The target is a ubiquitin-like domain-containing protein from Heterotrichida: MASRLISLDTQFIRVKTSRNETFFVTCRPRDTIRYIKSALKLMSGIPTEEMKLYLVNRLLEDDSTLYDQQVGDGCIVYLVSKKVTGEWENISLILASKDEASTFLKSTDSPGKTLV

The starting nanobody, numbered sequentially along its chain: DVQLVESGGGSVQAGGSLRLSCAASGKTSNIIAMGWFRQAPGKEREGVAAGNVVYGTTYYADSVKGRFTVSLDNAENTVYLQMNSLKPEDTALYYCAARALVETPSGELVKKRYWGQGTQVTVSS

Modelled complex:
Amino acid sequence: MASRLISLDTQFIRVKTSRNETFFVTCRPRDTIRYIKSALKLMSGIPTEEMKLYLVNRLLEDDSTLYDQQVGDGCIVYLVSKKVTGEWENISLILASKDEASTFLKSTDSPGKTLV
Amino acid sequence: DVQLVESGGGSVQAGGSLRLSCAASGKTSNIIAMGWFRQAPGKEREGVAAGNVVYGTTYYADSVKGRFTVSLDNAENTVYLQMNSLKPEDTALYYCAARALVETPSGELVKKRYWGQGTQVTVSS
């Protein structure tokens, strides 16, 4: 962990959880999500196979680099973990907004037409 | 994929009450809002009332505030509309709607709206 301090391309990402926790993970653009999950396991104790990482609404792939997936310095990444029951945490709790009812009611996702 | 089934529509005299129900089935765990829209003949579809599935808050059109109450039963994936003090102007086809998070082929999560078939509400003077 600390042995990576000599890299000039060293960056941090902020990994947020459903419990309003934030883990700061030191990393480099060429690191994979698999590496990030390994670091998070050391910090959280969560097994890597019980993690999903999202950039906004996009699931990050284990074997692609941060750079290739457009995960840059200071990015916020959301951690979704598997519960003891074997179910994944509900991603709606992470991605829904508090004003969802009002935006839903005011917006028509499809063009409205008069119906008989 | 979410399916919505409305019930509870009908005819009532002005000043009366009706209760609409809408049950969601399918991939309901990703629903983030449910609500009601209505369309009167010759008019555009308009929002009536909606609930936030995640935070439990509600929002109402100005024309129905104080008369209509939307409620959510998350255990049953069901939204209700209690309509009191009904007016002839409330006559419309009422649609249940839900907003859910769905995954695109590229792996992005996007918000998608689903519609029921509608239930007629007729308020006579």

All structures and outcomes here are computed predictions, and none is a measurement of binding.

## Mutant 1

Is the predicted effect of Glu108→Tyr on the binder's affinity positive, negative, or null?

Null. In CDR3, Glu108 only grazes target Asn57 and Arg58. The tyrosine rests against Arg58, but this contact appears to add little, and the starting design remains the parent.

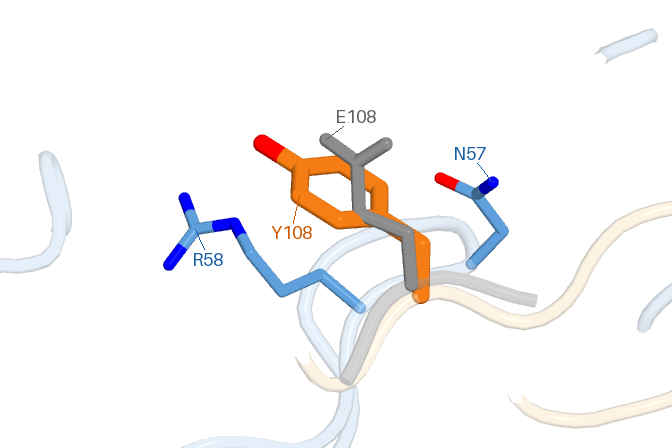
Glu108→Tyr, with the old side chain gray, the new one orange, and target Asn57 and Arg58 blue. Only one of the repeated predictions is pictured each time, with dashes for its possible hydrogen bonds; the text follows the consensus of the predictions, so the two can differ.

## Mutant 2

Does the Arg113→Tyr mutant lose predicted affinity for the target?

Yes, it does, so the parent stays. In CDR3, Arg113 forms a salt bridge with target Asp109 and hydrogen-bonds to the backbone of target Phe104 and Ser107. The tyrosine cannot be placed reliably, so it is only a guess that a rigid ring fits poorly here.

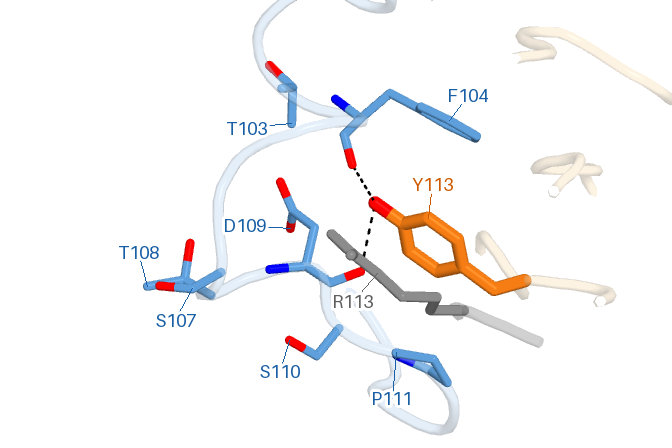
Arg113→Tyr beside target Phe104, Ser107 and Asp109.

## Mutant 3

Is Glu108→Asp predicted to be a gain-of-affinity replacement?

Yes, computed affinity improves, and this mutant becomes the parent. Where glutamate made glancing contact, aspartate lies against target Arg58 and hydrogen-bonds to the backbone of target Leu59. The charge is the same, so the shorter side chain probably positions it better. Nearby, binder Val110 and Lys111 pick up contacts with target Thr114 and Leu115, respectively.

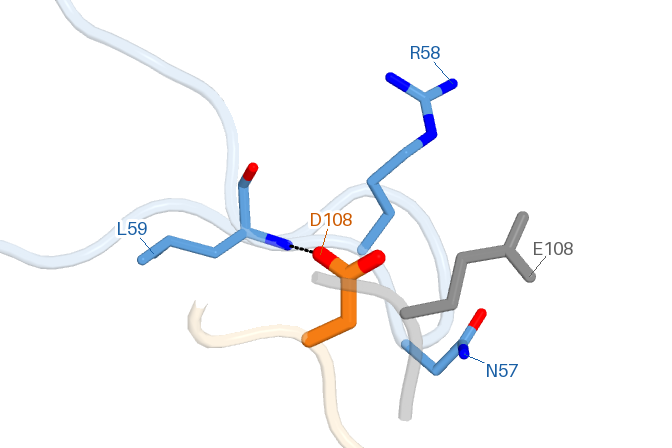
Glu108→Asp with target Asn57, Arg58 and Leu59.

## Mutant 4

Is the Val54→Phe mutant expected to be a stronger binder?

No, it is predicted to be weaker and is set aside. In CDR2, Val54 nestles against target Ser92, Leu93 and Ala96. Phenylalanine loses Ala96, suggesting that a compact side chain fits this patch better than a ring.

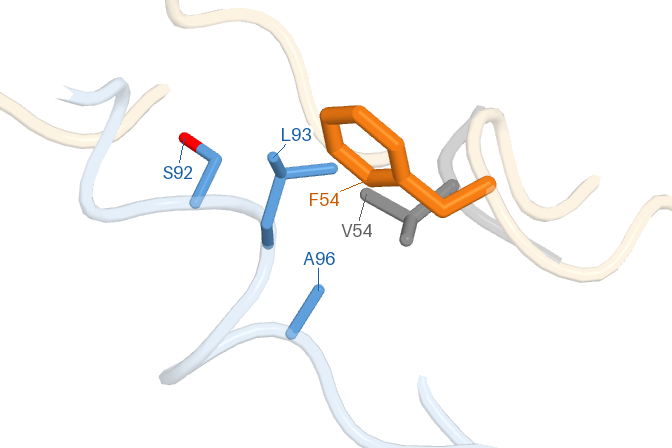
Val54→Phe with target Ser92, Leu93 and Ala96.

## Mutant 5

Where does the mutant with Ala33→Phe and Ala97→Phe stand relative to the parent in predicted binding?

Far behind, and it is dropped. Both alanines, in CDR1 and CDR3 respectively, touch target Phe104, and neither new ring has a dependable modelled position. Crowding around Phe104 is plausible, though neither replacement can be blamed alone.

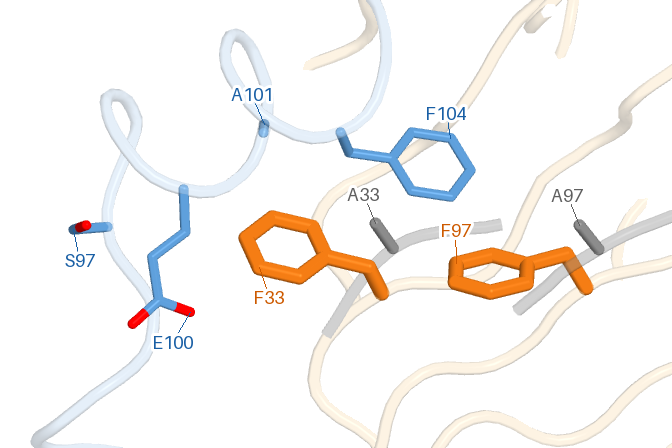
Ala33→Phe and Ala97→Phe near target Glu100, Ala101 and Phe104.

## Mutant 6

Is the combined effect of Ala98→Trp and Lys111→Arg on computed affinity positive, negative, or null?

Positive, and both CDR3 replacements enter the parent. Position 98 only skims target Phe104 before and after. Arg111 keeps the lysine's salt bridge to target Glu100 but releases target Leu115, which binder Asp1 and Val2 now contact. Binder Leu101 also leaves target Ser92 and Leu95. These exchanges do not clearly explain the gain or assign it to either replacement.

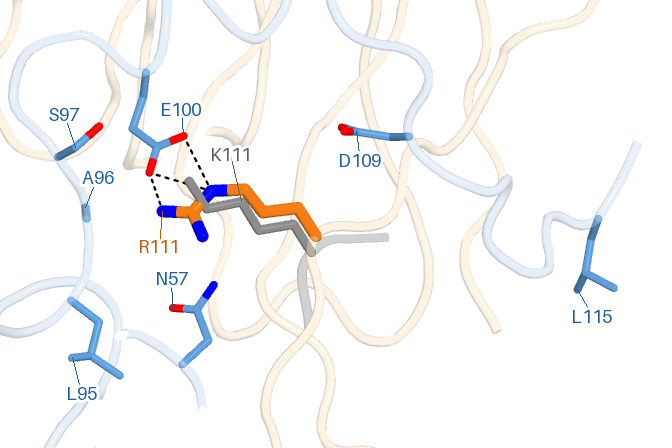
Lys111→Arg with target Leu95, Glu100 and Leu115.

## Mutant 7

Does the Arg111→Leu mutant lose modelled affinity?

Yes, predicted affinity falls, and arginine stays. The salt bridge with target Glu100 disappears, leaving leucine to brush target Lys113, Thr114 and Leu115. Losing the positive charge opposite Glu100 is a likely cause, although the binder's N-terminal contacts also go.

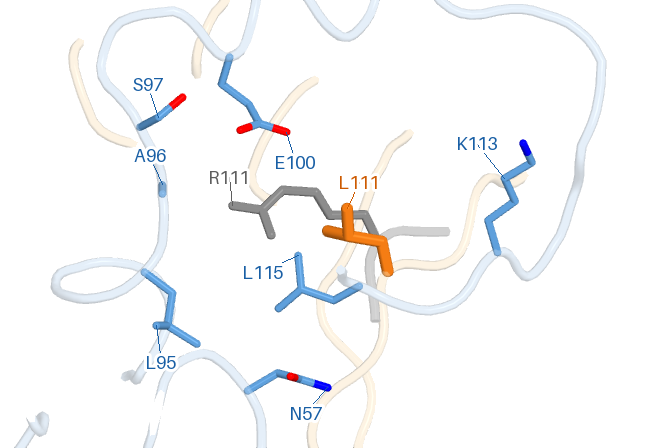
Arg111→Leu near target Glu100, Lys113 and Leu115.

## Mutant 8

Do Ala33→Asn and Arg113→Asn together bring a predicted gain in affinity?

No, it is essentially unchanged, and neither is kept. Asn33 touches target Glu100 and Phe104, as alanine does in the parent. Asn113 gives up the arginine's bonds to the target backbone, but still meets Phe104 and hydrogen-bonds to target Ser107 and Asp109. Modest polar side chains seem tolerable, at least as a pair.

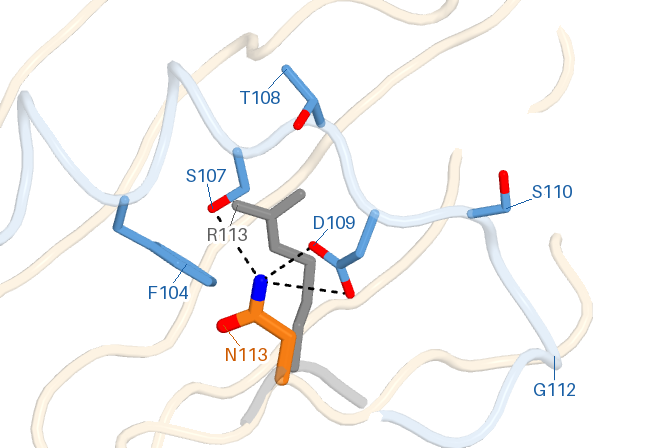
Arg113→Asn with target Phe104, Ser107 and Asp109.

## Mutant 9

Is the Asp108→Glu mutant predicted to bind more strongly?

No, it is computed to be far weaker, so aspartate stays. Restoring glutamate removes the hydrogen bond to the backbone of target Leu59 and leaves only faint contact with Asn57 and Arg58. This supports the idea that reach matters here, down to a single methylene group.

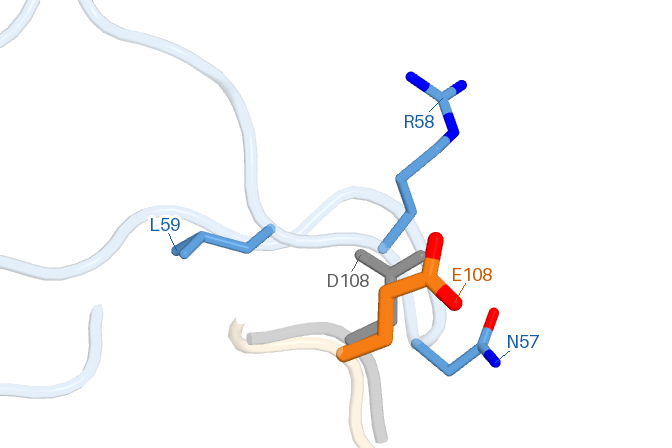
Asp108→Glu beside target Asn57, Arg58 and Leu59.

## Mutant 10

How does the Arg113→Gly mutant compare with the parent in predicted binding?

It is about level, and the parent is retained. Glycine forfeits the arginine's hydrogen bonds and its contact with target Phe104 and Asp109, and scarcely reaches target Lys113. Meanwhile, binder Leu101 settles onto target Ile91, Ser92 and Leu95. That may compensate, or the arginine may matter less than its contacts suggest.

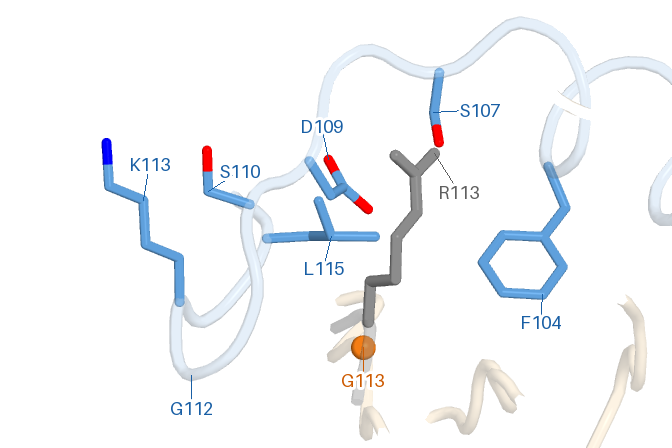
Arg113→Gly with target Phe104, Asp109 and Lys113.

## Mutant 11

Is the expected effect of Ala50→Tyr on affinity positive, negative, or null?

Strongly negative, so alanine stays. In CDR2, Ala50 sits against Ala101 and Leu105 of a target helix. Tyrosine also reaches target Phe104, but binder Tyr59 loses its hydrogen bond and packing with target Lys106. The added bulk probably disturbs how the helix is seated.

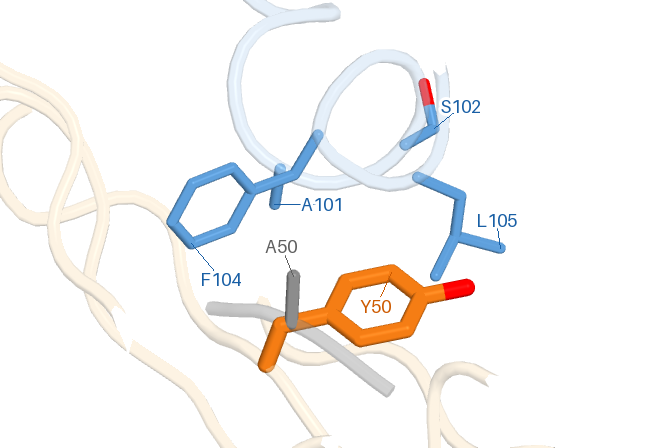
Ala50→Tyr near target Ala101, Phe104 and Leu105.

## Mutant 12

Does the Ala33→Val mutant lose computed affinity?

No, predicted affinity is preserved, and the parent is unchanged. Valine keeps the alanine's contacts with target Glu100 and Phe104 and adds Ala101. There seems to be room for a slightly larger side chain, with no evident reward for filling it.

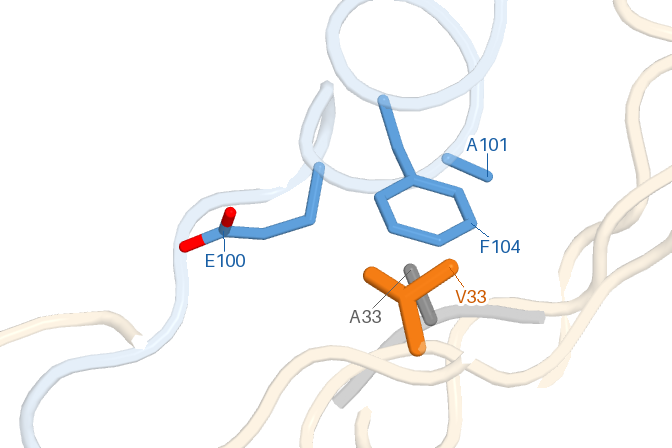
Ala33→Val with target Glu100, Ala101 and Phe104.

## Mutant 13

Are Ala50→Leu and Asn52→Phe predicted to be a gain-of-affinity pair?

No, they sharply reduce modelled affinity and are discarded. In the parent's CDR2, Ala50 meets target Ala101 and Leu105, while Asn52 hydrogen-bonds to the backbone of target Ser97 and Lys98. The placement of both new side chains is uncertain. Bulk at 50 or the missing amide at 52 could be responsible, and the pair cannot distinguish them.

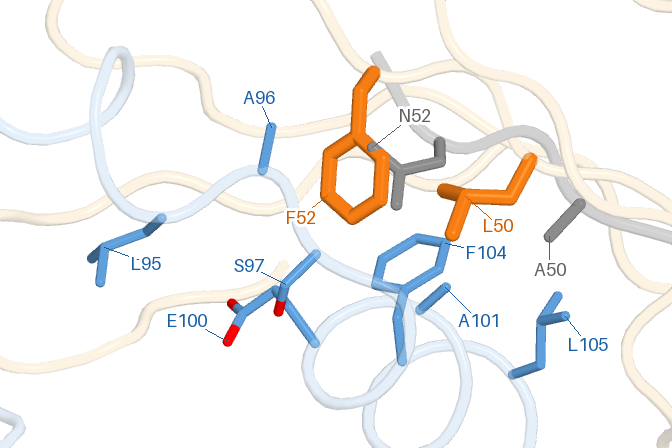
Ala50→Leu and Asn52→Phe near target Ser97, Ala101 and Leu105.

## Mutant 14

Is the Leu109→Gly mutant expected to be a stronger binder?

Yes, it is predicted to be stronger and becomes the parent. In CDR3, Leu109 lies against target Tyr54, Asn57 and Ile91, with a backbone hydrogen bond to Asn57, whereas glycine merely grazes target Val56. Elsewhere, binder Asn30 trades target Ile91 and Ser92 for Asn57, binder Asn52 reaches target Glu100, and binder Tyr55 hydrogen-bonds to the backbone of target Leu93. A small, flexible residue may let the wider interface settle better.

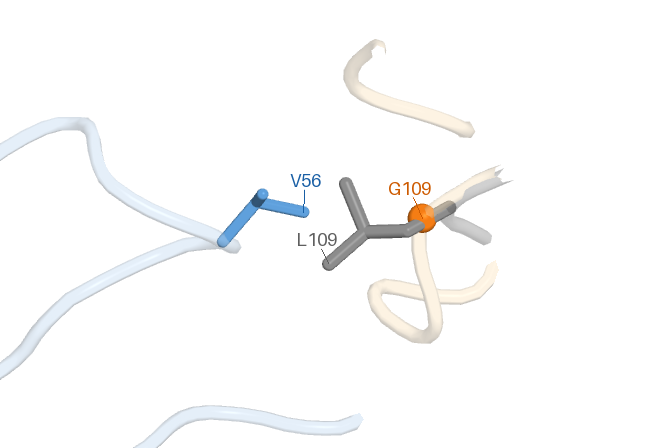
Leu109→Gly near target Val56, with the old binder laid onto the new pose.

## Mutant 15

Where does the Arg113→Phe mutant stand against the parent in computed binding?

Far behind, so arginine stays. The ring contacts target Phe104, Ser110 and Pro111, but the arginine's hydrogen bonds vanish, as do the salt bridges from binder Arg113 and Arg99 to target Asp109. Since glycine is tolerated in an earlier parent, disruption by the ring is a likelier cause than the absence of arginine alone.

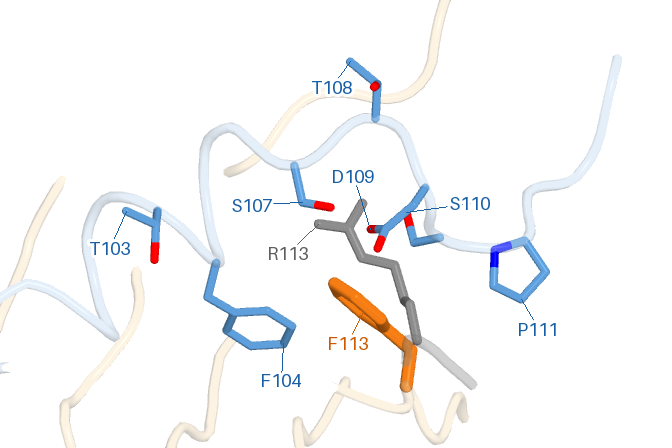
Arg113→Phe with target Phe104, Asp109, Ser110 and Pro111.

## Mutant 16

Is the modelled effect of Val54→Tyr on affinity positive, negative, or null?

Strongly negative, and valine stays. Tyrosine hydrogen-bonds to target Ser92 but abandons the valine's contacts with Leu93 and Ala96, and binder Asn52 leaves target Glu100. As with phenylalanine, the ring seems too large, and a new polar bond apparently cannot offset the lost nonpolar fit.

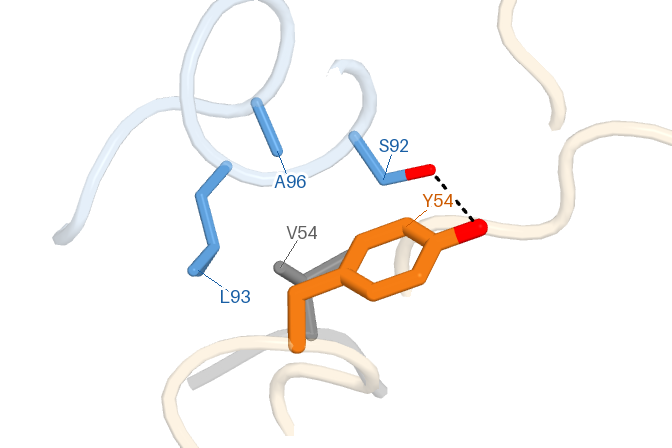
Val54→Tyr beside target Ser92, Leu93 and Ala96.

## What the predictions favor

The best design carries Ala98→Trp, Glu108→Asp, Leu109→Gly and Lys111→Arg: DVQLVESGGGSVQAGGSLRLSCAASGKTSNIIAMGWFRQAPGKEREGVAAGNVVYGTTYYADSVKGRFTVSLDNAENTVYLQMNSLKPEDTALYYCAWRALVETPSGDGVRKRYWGQGTQVTVSS

It is predicted to bind far better than the starting nanobody, with moderate confidence in the modelled interface.

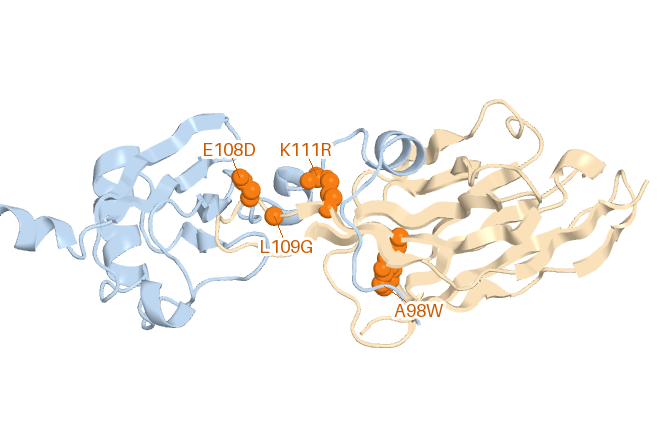
The final complex, with the target pale blue, the binder pale orange, and side chains that differ from the start as orange spheres.

The modelled interface centers on the target helix from Glu100 to Lys106. Binder Ala33, Phe37 and Ala97 surround target Phe104, while binder Ala50 and Tyr59 meet target Ala101 and Leu105. Binder Arg99 and Arg111 pair with target Glu100, and binder Asn52 holds the target backbone just before the helix.

On the binder, the predictions favor a small side chain at 50, compact nonpolar valine at 54, short acidic aspartate at 108, glycine at 109 and a positive charge at 111. Trp98 is never tested alone, so its value is unknown. Position 33 accepts valine, and 113 can shrink to glycine without clear cost.

They disfavor aromatic rings at 50, 54 and 113, phenylalanines at 33 and 97 together, leucine at 50 paired with phenylalanine at 52, and leucine at 111. Around this helix, they favor preserving a close fit over adding bulk.